# Side chain by side chain: a minibinder for a cupin domain protein

Our target is a cupin domain protein from Gimesia aquarii. The site is a surface of beta strands and adjoining loops, where hydrophobic side chains lie among polar and charged ones.

The target sequence: MAEESESLKDASHLYEVECTQYHAERPGFRIIELQISPTQSVPWHFHNHIQDAFYVIEGTLKIFLQDPKEEVILAPGNTYSVRPHRPHLVTNAGKTSATFLVLQGIGEYDFVPLGSNEE

We start from this helical minibinder of 67 residues: MSKELKKLLKRLEKEAPKQAEVIKAFLENGADEEYWAEYIKNVLKNPKDLKELEKIFDKVIKRAERR

Structure prediction before any mutation:
Amino acid sequence: MAEESESLKDASHLYEVECTQYHAERPGFRIIELQISPTQSVPWHFHNHIQDAFYVIEGTLKIFLQDPKEEVILAPGNTYSVRPHRPHLVTNAGKTSATFLVLQGIGEYDFVPLGSNEE
Amino acid sequence: MSKELKKLLKRLEKEAPKQAEVIKAFLENGADEEYWAEYIKNVLKNPKDLKELEKIFDKVIKRAERR
């Protein structure tokens, strides 16, 4: 059901990644590169205003989604977009680091974690 | 795909083929068409940003192709 909905402007303290690189950043739009290990993930969350557009550079991502329930596996060059308000969990499906872009916008960035209800 | 977005993509392909390639891939996977139409309109109005972003997409595509 409905979870605690705390909108965060900066979620860097909620999860660990191997590397972060900002390729472009301007009001309402940014392109970030993330690298995660096989055991790291971006926890279950959604955004109120922005779309996340994923592009995989290296390794393999597995994204779990809700509304509707879906699981997608992304290899290098593969893409997937997550509209605002759609909960998703970003994981590494491989045995080596996964590197990917997240194009975020257009709108004010926030991060709404789902709390302890993820699987 | 809407006719407006198709037209915007054709313009983008001429000026920024790498960006167009990536955006087309997003659209094949259910991306928000309104978002990408707005993105394309914005970058086409700013040639400096268009060039900068094209270099970024070119690099990331090459990295993805290398494995």

Binder helix 2 lies against target Tyr55 and Thr79, helix 3 reaches target Phe29 and Ile106, and helix 4 runs past target His23, Ile31 and Ile57. All structures and binding effects here are computed, and none is measured experimentally. We compare each candidate with the parent sequence, meaning the best design so far.

## Asn29Asp + Phe57Ile + Ile61Phe

Our first candidate, Asn29Asp + Phe57Ile + Ile61Phe, is expected to hurt binding. In the parent sequence, Asn29 on helix 2 hydrogen-bonds to target Thr79. On helix 4, Phe57 rests against target Ile31 and Leu103, while Ile61 only grazes target Tyr55. The mutant cannot be placed reliably on the target, so we can neither read its contacts nor blame one mutation. We keep the starting design.

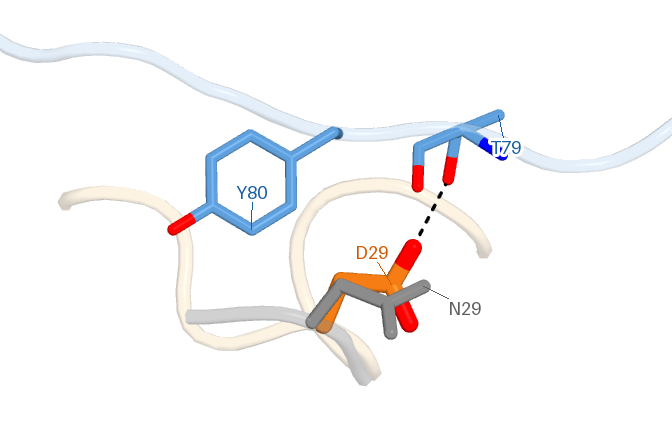
Asn29Asp beside target Thr79 and Tyr80, with the old side chain in gray, the new one in orange and target residues in blue. Dashes in these pictures mark polar contacts in a single prediction; the description keeps to bonds found in a majority of the models.

## Arg67Gln

With Arg67Gln, at the binder's C-terminus, predicted affinity increases. Arginine only brushes target Ile57, Glu58 and Pro76, whereas glutamine settles against Glu58 and Pro76. You might expect a positive charge to suit a nearby glutamate, but the shorter, neutral side chain seems to fit better. Gln67 joins the parent sequence.

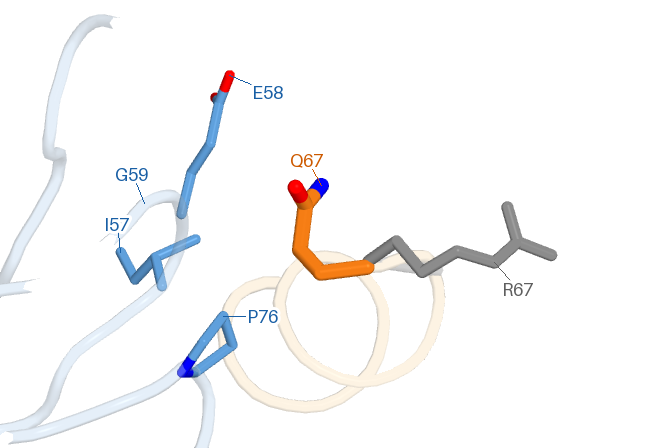
Arg67Gln near target Ile57, Glu58 and Pro76.

## Phe57Thr

Phe57Thr, on helix 4, makes the modelled interaction much weaker. The phenyl ring covers target Ile31 and Leu103, while small, polar threonine finds no lasting contact. Binder Asn29 picks up target Tyr80, apparently poor compensation for uncovering a hydrophobic patch. Phe57 stays.

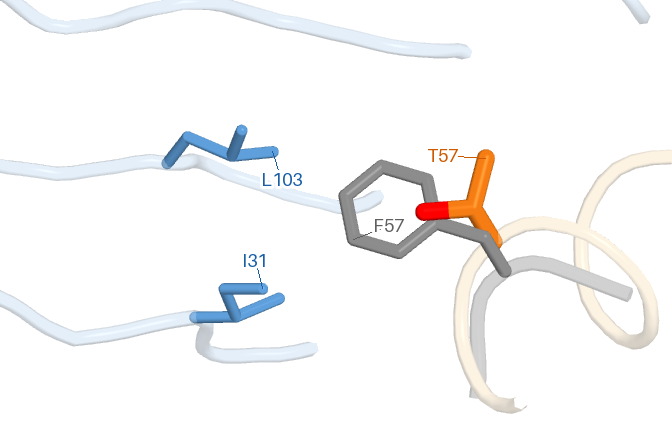
Phe57Thr with target Ile31 and Leu103.

## Ala25Met

On helix 2, Ala25Met leaves predicted affinity about the same. The backbone hydrogen bond to target Thr79 persists, and methionine adds side-chain packing against that residue. The extra contact brings no evident benefit, and we keep alanine.

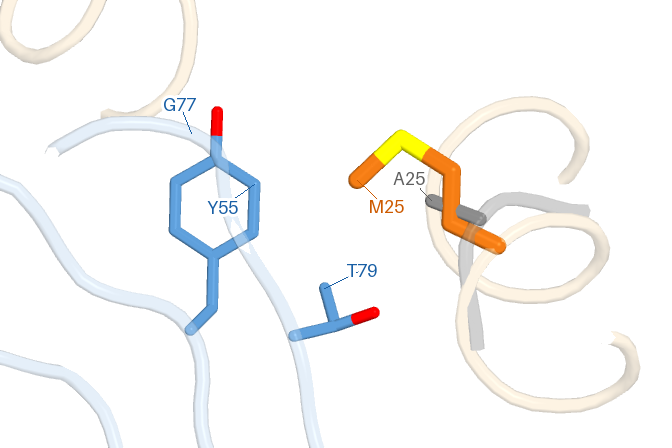
Ala25Met near target Tyr55, Gly77 and Thr79.

## Gln67Asn

Back at the terminus, Gln67Asn is expected to make little difference. Asparagine retains the contacts with target Glu58 and Pro76 and adds a hydrogen bond to the backbone of target Ile57. Either neutral amide seems to suit this spot, and glutamine remains.

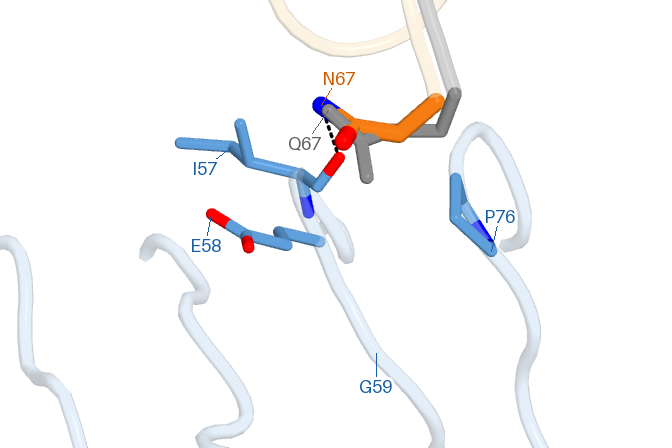
Gln67Asn beside target Ile57, Glu58 and Pro76.

## Ile56Val

Ile56Val removes a single carbon from a helix 4 side chain, and predicted affinity increases sharply. Both residues lean on target His23, so the local contact does not explain the gain.

Elsewhere, binder Trp36 and Tyr39 now reach target Leu103, and binder Asn29 gains a hydrogen bond to the backbone of target Thr79, although binder Asp32 loses its backbone bond to target Gln51. Perhaps the smaller side chain lets the helices seat more snugly. We carry Val56 forward.

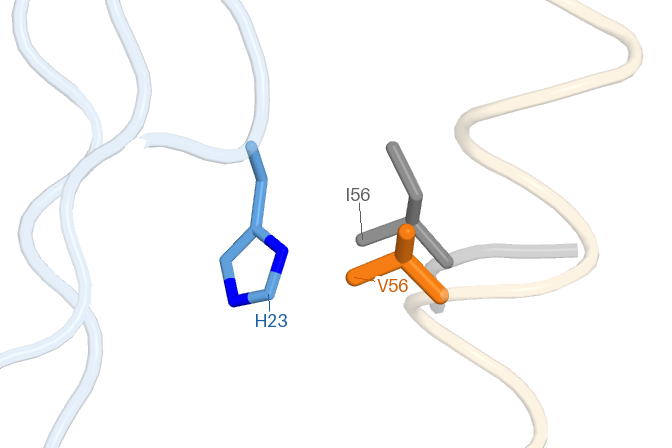
Ile56Val next to target His23.

## Tyr35Phe

The modelled interaction gets weaker with Tyr35Phe, on helix 3. Tyrosine lies against target Gln51 and Gly105 and hydrogen-bonds to the Gly105 backbone. Phenylalanine keeps the packing and adds target Ile106, but lacks the hydroxyl, and the bond disappears.

Binder Tyr39 also leaves target Leu103, and binder Asn42 loses its hydrogen bond to target Arg26 and its contact with Ile106. These losses may together account for the decline. The parent sequence is unchanged.

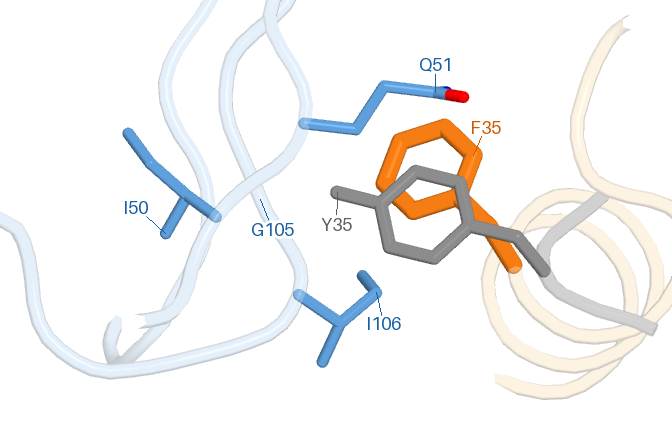
Tyr35Phe among target Gln51, Gly105 and Ile106.

## Gln67Lys

Gln67Lys is expected to hurt. Glutamine sits against target Glu58 and Pro76, but lysine holds no consistent contact. Recall that arginine also engages poorly here: long, flexible cations seem less able to settle at this terminus than amides. We retain Gln67.

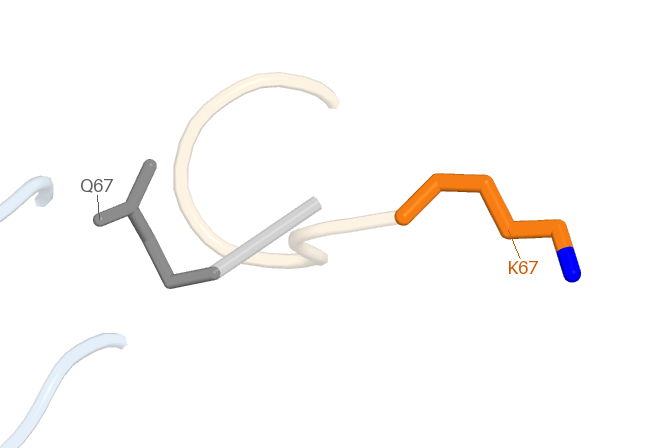
Gln67Lys, with the old binder overlaid on the new pose and no target residue near enough to draw.

## Tyr35Phe + Pro47Gly + Glu54Asp

Now we combine Tyr35Phe + Pro47Gly + Glu54Asp, and the modelled interaction gets stronger. Phe35 again trades the hydrogen bond to target Gly105 for contact with target Ile106. In the loop after helix 3, Gly47 skims target Arg26 and Phe29, where proline has no stable contact. Position 54, on helix 4, has no regular target partner with either acid.

Binder Phe26, Tyr39 and Asn42 gain packing against target Tyr55, Ile106 and Gly28, respectively. Meanwhile, binder Ala25 loses its backbone bond to target Thr79, and target Arg26 loses a hydrogen bond from binder Asn42 and packing from binder Asn46.

Since Tyr35Phe alone is predicted to hurt, its companions presumably matter. Glycine may let the loop relax, but no candidate isolates that effect. All three mutations enter the parent sequence.

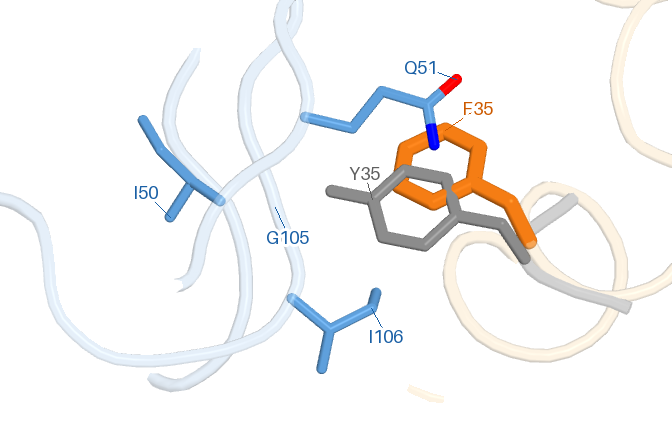
Tyr35Phe within the triple mutation, near target Gln51, Gly105 and Ile106.

## Tyr39Thr

Predicted affinity decreases steeply with Tyr39Thr. From helix 3, tyrosine spans target Phe29, Leu103 and Ile106, while threonine reaches only Phe29. Among other shifts, binder Glu38 leaves Ile106, and binder Asn46 exchanges its backbone hydrogen bond to target Arg26 for packing. The ring probably anchors this helix on the hydrophobic surface, and we keep it.

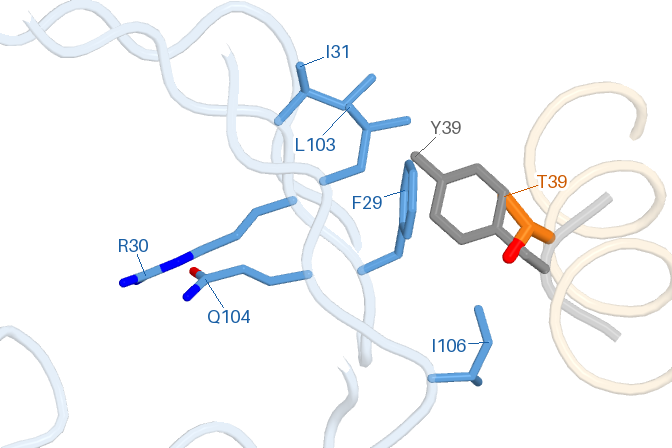
Tyr39Thr facing target Phe29, Leu103 and Ile106.

## Val60Leu

With Val60Leu, on helix 4, the modelled interaction holds roughly steady. Leucine keeps valine's contacts with target Ile57 and Leu101 but loses target Tyr55. Nearby, binder Ala64 shifts from target Tyr55 and Pro76 to Ile57. This looks like an even exchange of hydrophobic contacts, and Val60 stays.

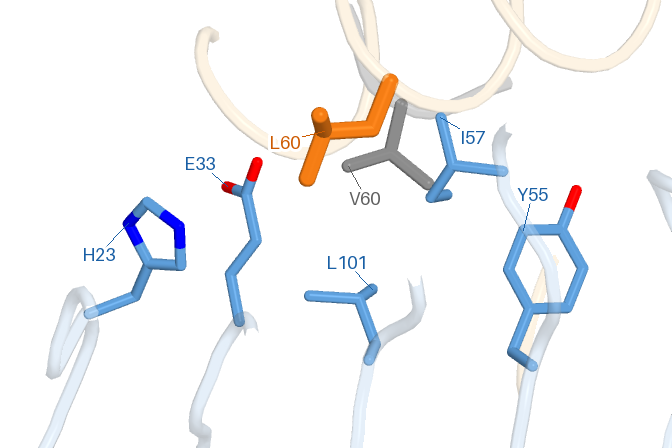
Val60Leu among target Tyr55, Ile57 and Leu101.

## Arg63Val

One turn along helix 4, Arg63Val is expected to hurt badly. Arginine forms salt bridges with target Glu33 and Glu58 while lying against target Ile57. Valine preserves only the Ile57 contact, which points to lost charge pairing as the cost. A new salt bridge from binder Asp49 to target Arg26 does not make up for it, and we discard the candidate.

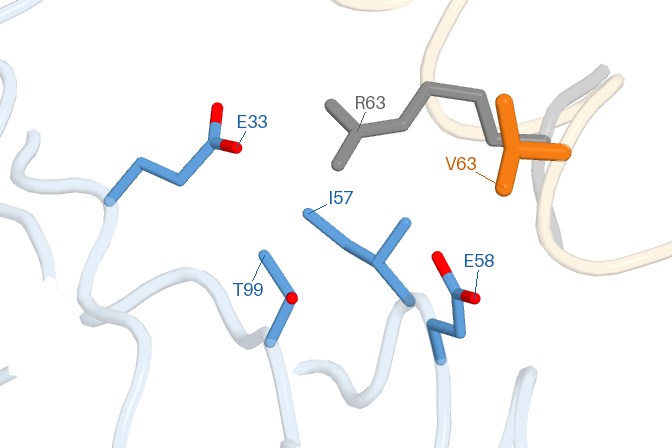
Arg63Val with target Glu33, Ile57 and Glu58.

## Leu53Tyr

Leu53Tyr, earlier in helix 4, has essentially no effect on predicted affinity. Leucine meets target His23 and Ala24. Tyrosine keeps Ala24 and swaps His23 for target Phe29 and Ile31, while binder Asn42 loses target Ile106. There seems to be room for a ring but no net reward, so Leu53 remains.

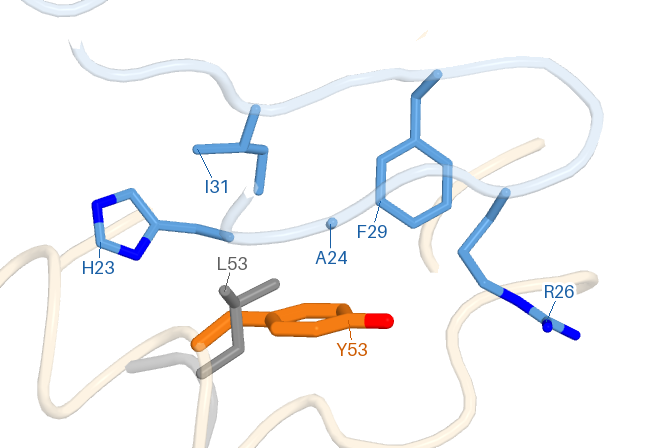
Leu53Tyr near target His23, Ala24, Phe29 and Ile31.

## Arg63Tyr

When we try Arg63Tyr, the modelled interaction gets far weaker. Like valine, tyrosine touches target Ile57 but cannot form salt bridges with target Glu33 and Glu58. A small and a large neutral replacement fare alike, suggesting that bulk cannot substitute for charge. Arginine stays.

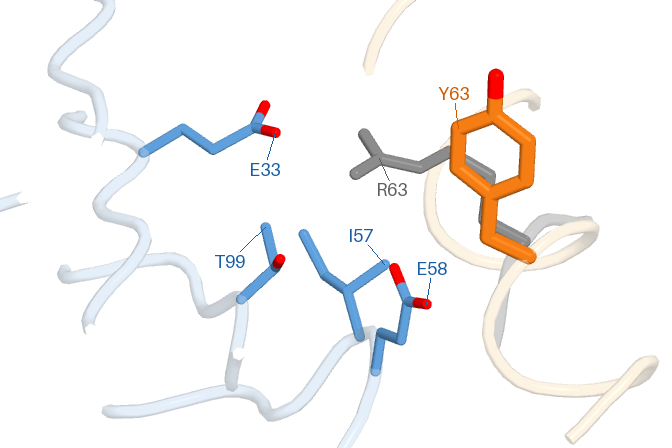
Arg63Tyr beside target Glu33, Ile57 and Glu58.

## Ala25Lys + Phe35Glu + Val56Ile

For Ala25Lys + Phe35Glu + Val56Ile, predicted affinity decreases. Lys25 makes a backbone hydrogen bond to target Thr79, which alanine now only grazes. Glu35 keeps target Gln51 and Ile106 but loses Gly105, and Ile56 still meets target His23. Some contacts form elsewhere, but binder Tyr39 and Asn42 both leave Ile106, and binder Leu53 leaves His23.

A carboxylate beside hydrophobic Ile106 could be costly, as could undoing Ile56Val. We cannot separate these effects, and none of the mutations is kept.

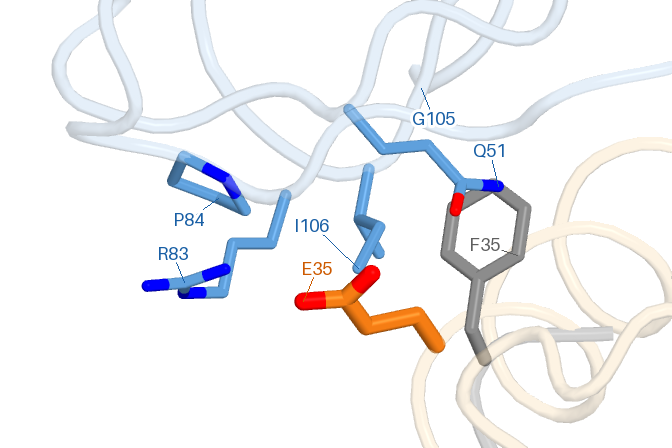
Phe35Glu near target Gln51, Gly105 and Ile106.

## Phe26Val + Tyr39Leu + Lys48Glu

Phe26Val + Tyr39Leu + Lys48Glu is expected to hurt a great deal. On helix 2, Val26 retains target Ala53 and Thr79 but loses the ring's contacts with target Phe54 and Tyr55. Leu39 holds target Phe29 and Ile106 but misses Leu103. In the loop, Lys48 rests against target Arg26, whereas Glu48 finds no stable partner despite its complementary charge.

Shrinking two aromatic side chains plausibly leaves the strands less well covered, though each mutation's share is unknown. The parent sequence stands.

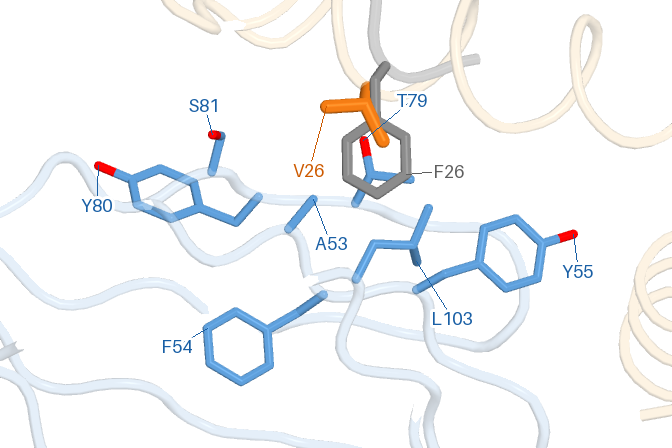
Phe26Val over target Ala53, Phe54, Tyr55 and Thr79.

## Ala25Leu

Ala25Leu leaves the modelled interaction about as strong as before. Alanine lightly touches target Thr79, while leucine reaches target Tyr55. Binder Leu53 gains target Ile31, but binder Phe26 loses Tyr55, so leucine may largely be taking over its neighbour's contact. We keep alanine.

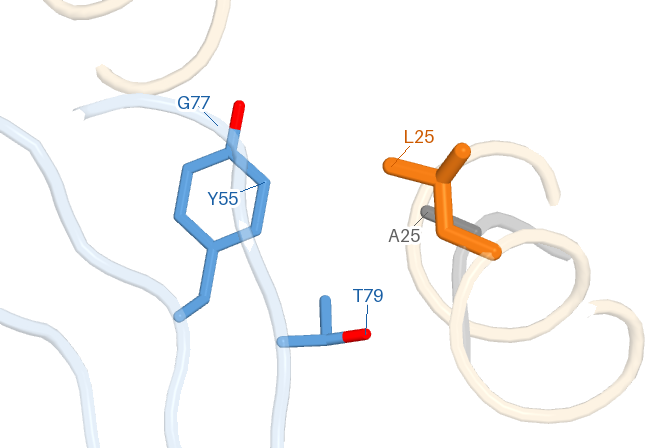
Ala25Leu beside target Tyr55, Gly77 and Thr79.

## Tyr35Phe + Pro47Gly + Glu54Asp + Ile56Val + Arg67Gln

The best design overall carries these five mutations. Its predicted affinity is far higher than that of the starting design, and its interface is modelled with confidence.

Its sequence: MSKELKKLLKRLEKEAPKQAEVIKAFLENGADEEFWAEYIKNVLKNGKDLKELDKVFDKVIKRAERQ

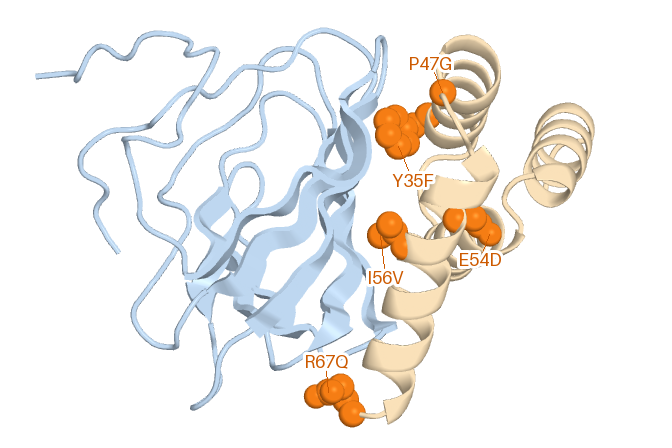
The whole final complex, with the target in pale blue, the binder in pale orange and side chains that differ from the start as orange spheres.

So what does this target want? The predictions favor broad aromatic coverage of its hydrophobic surface: binder Phe26 over target Ala53, Phe54 and Tyr55, binder Tyr39 across target Phe29, Leu103 and Ile106, and binder Phe57 against target Ile31 and Leu101. They also favor arginine at binder position 63, paired with target Glu33 and Glu58, a compact valine at 56, and a neutral amide at 67. Phenylalanine at binder position 35 outperforms tyrosine only in the candidate that also has Gly47 and Asp54.

Binder positions 25, 53 and 60 accept the larger side chains tried singly, with no predicted gain. The predictions argue against shrinking the aromatic anchors, particularly at 39 and 57, removing the positive charge at 63, or ending the binder with lysine or arginine.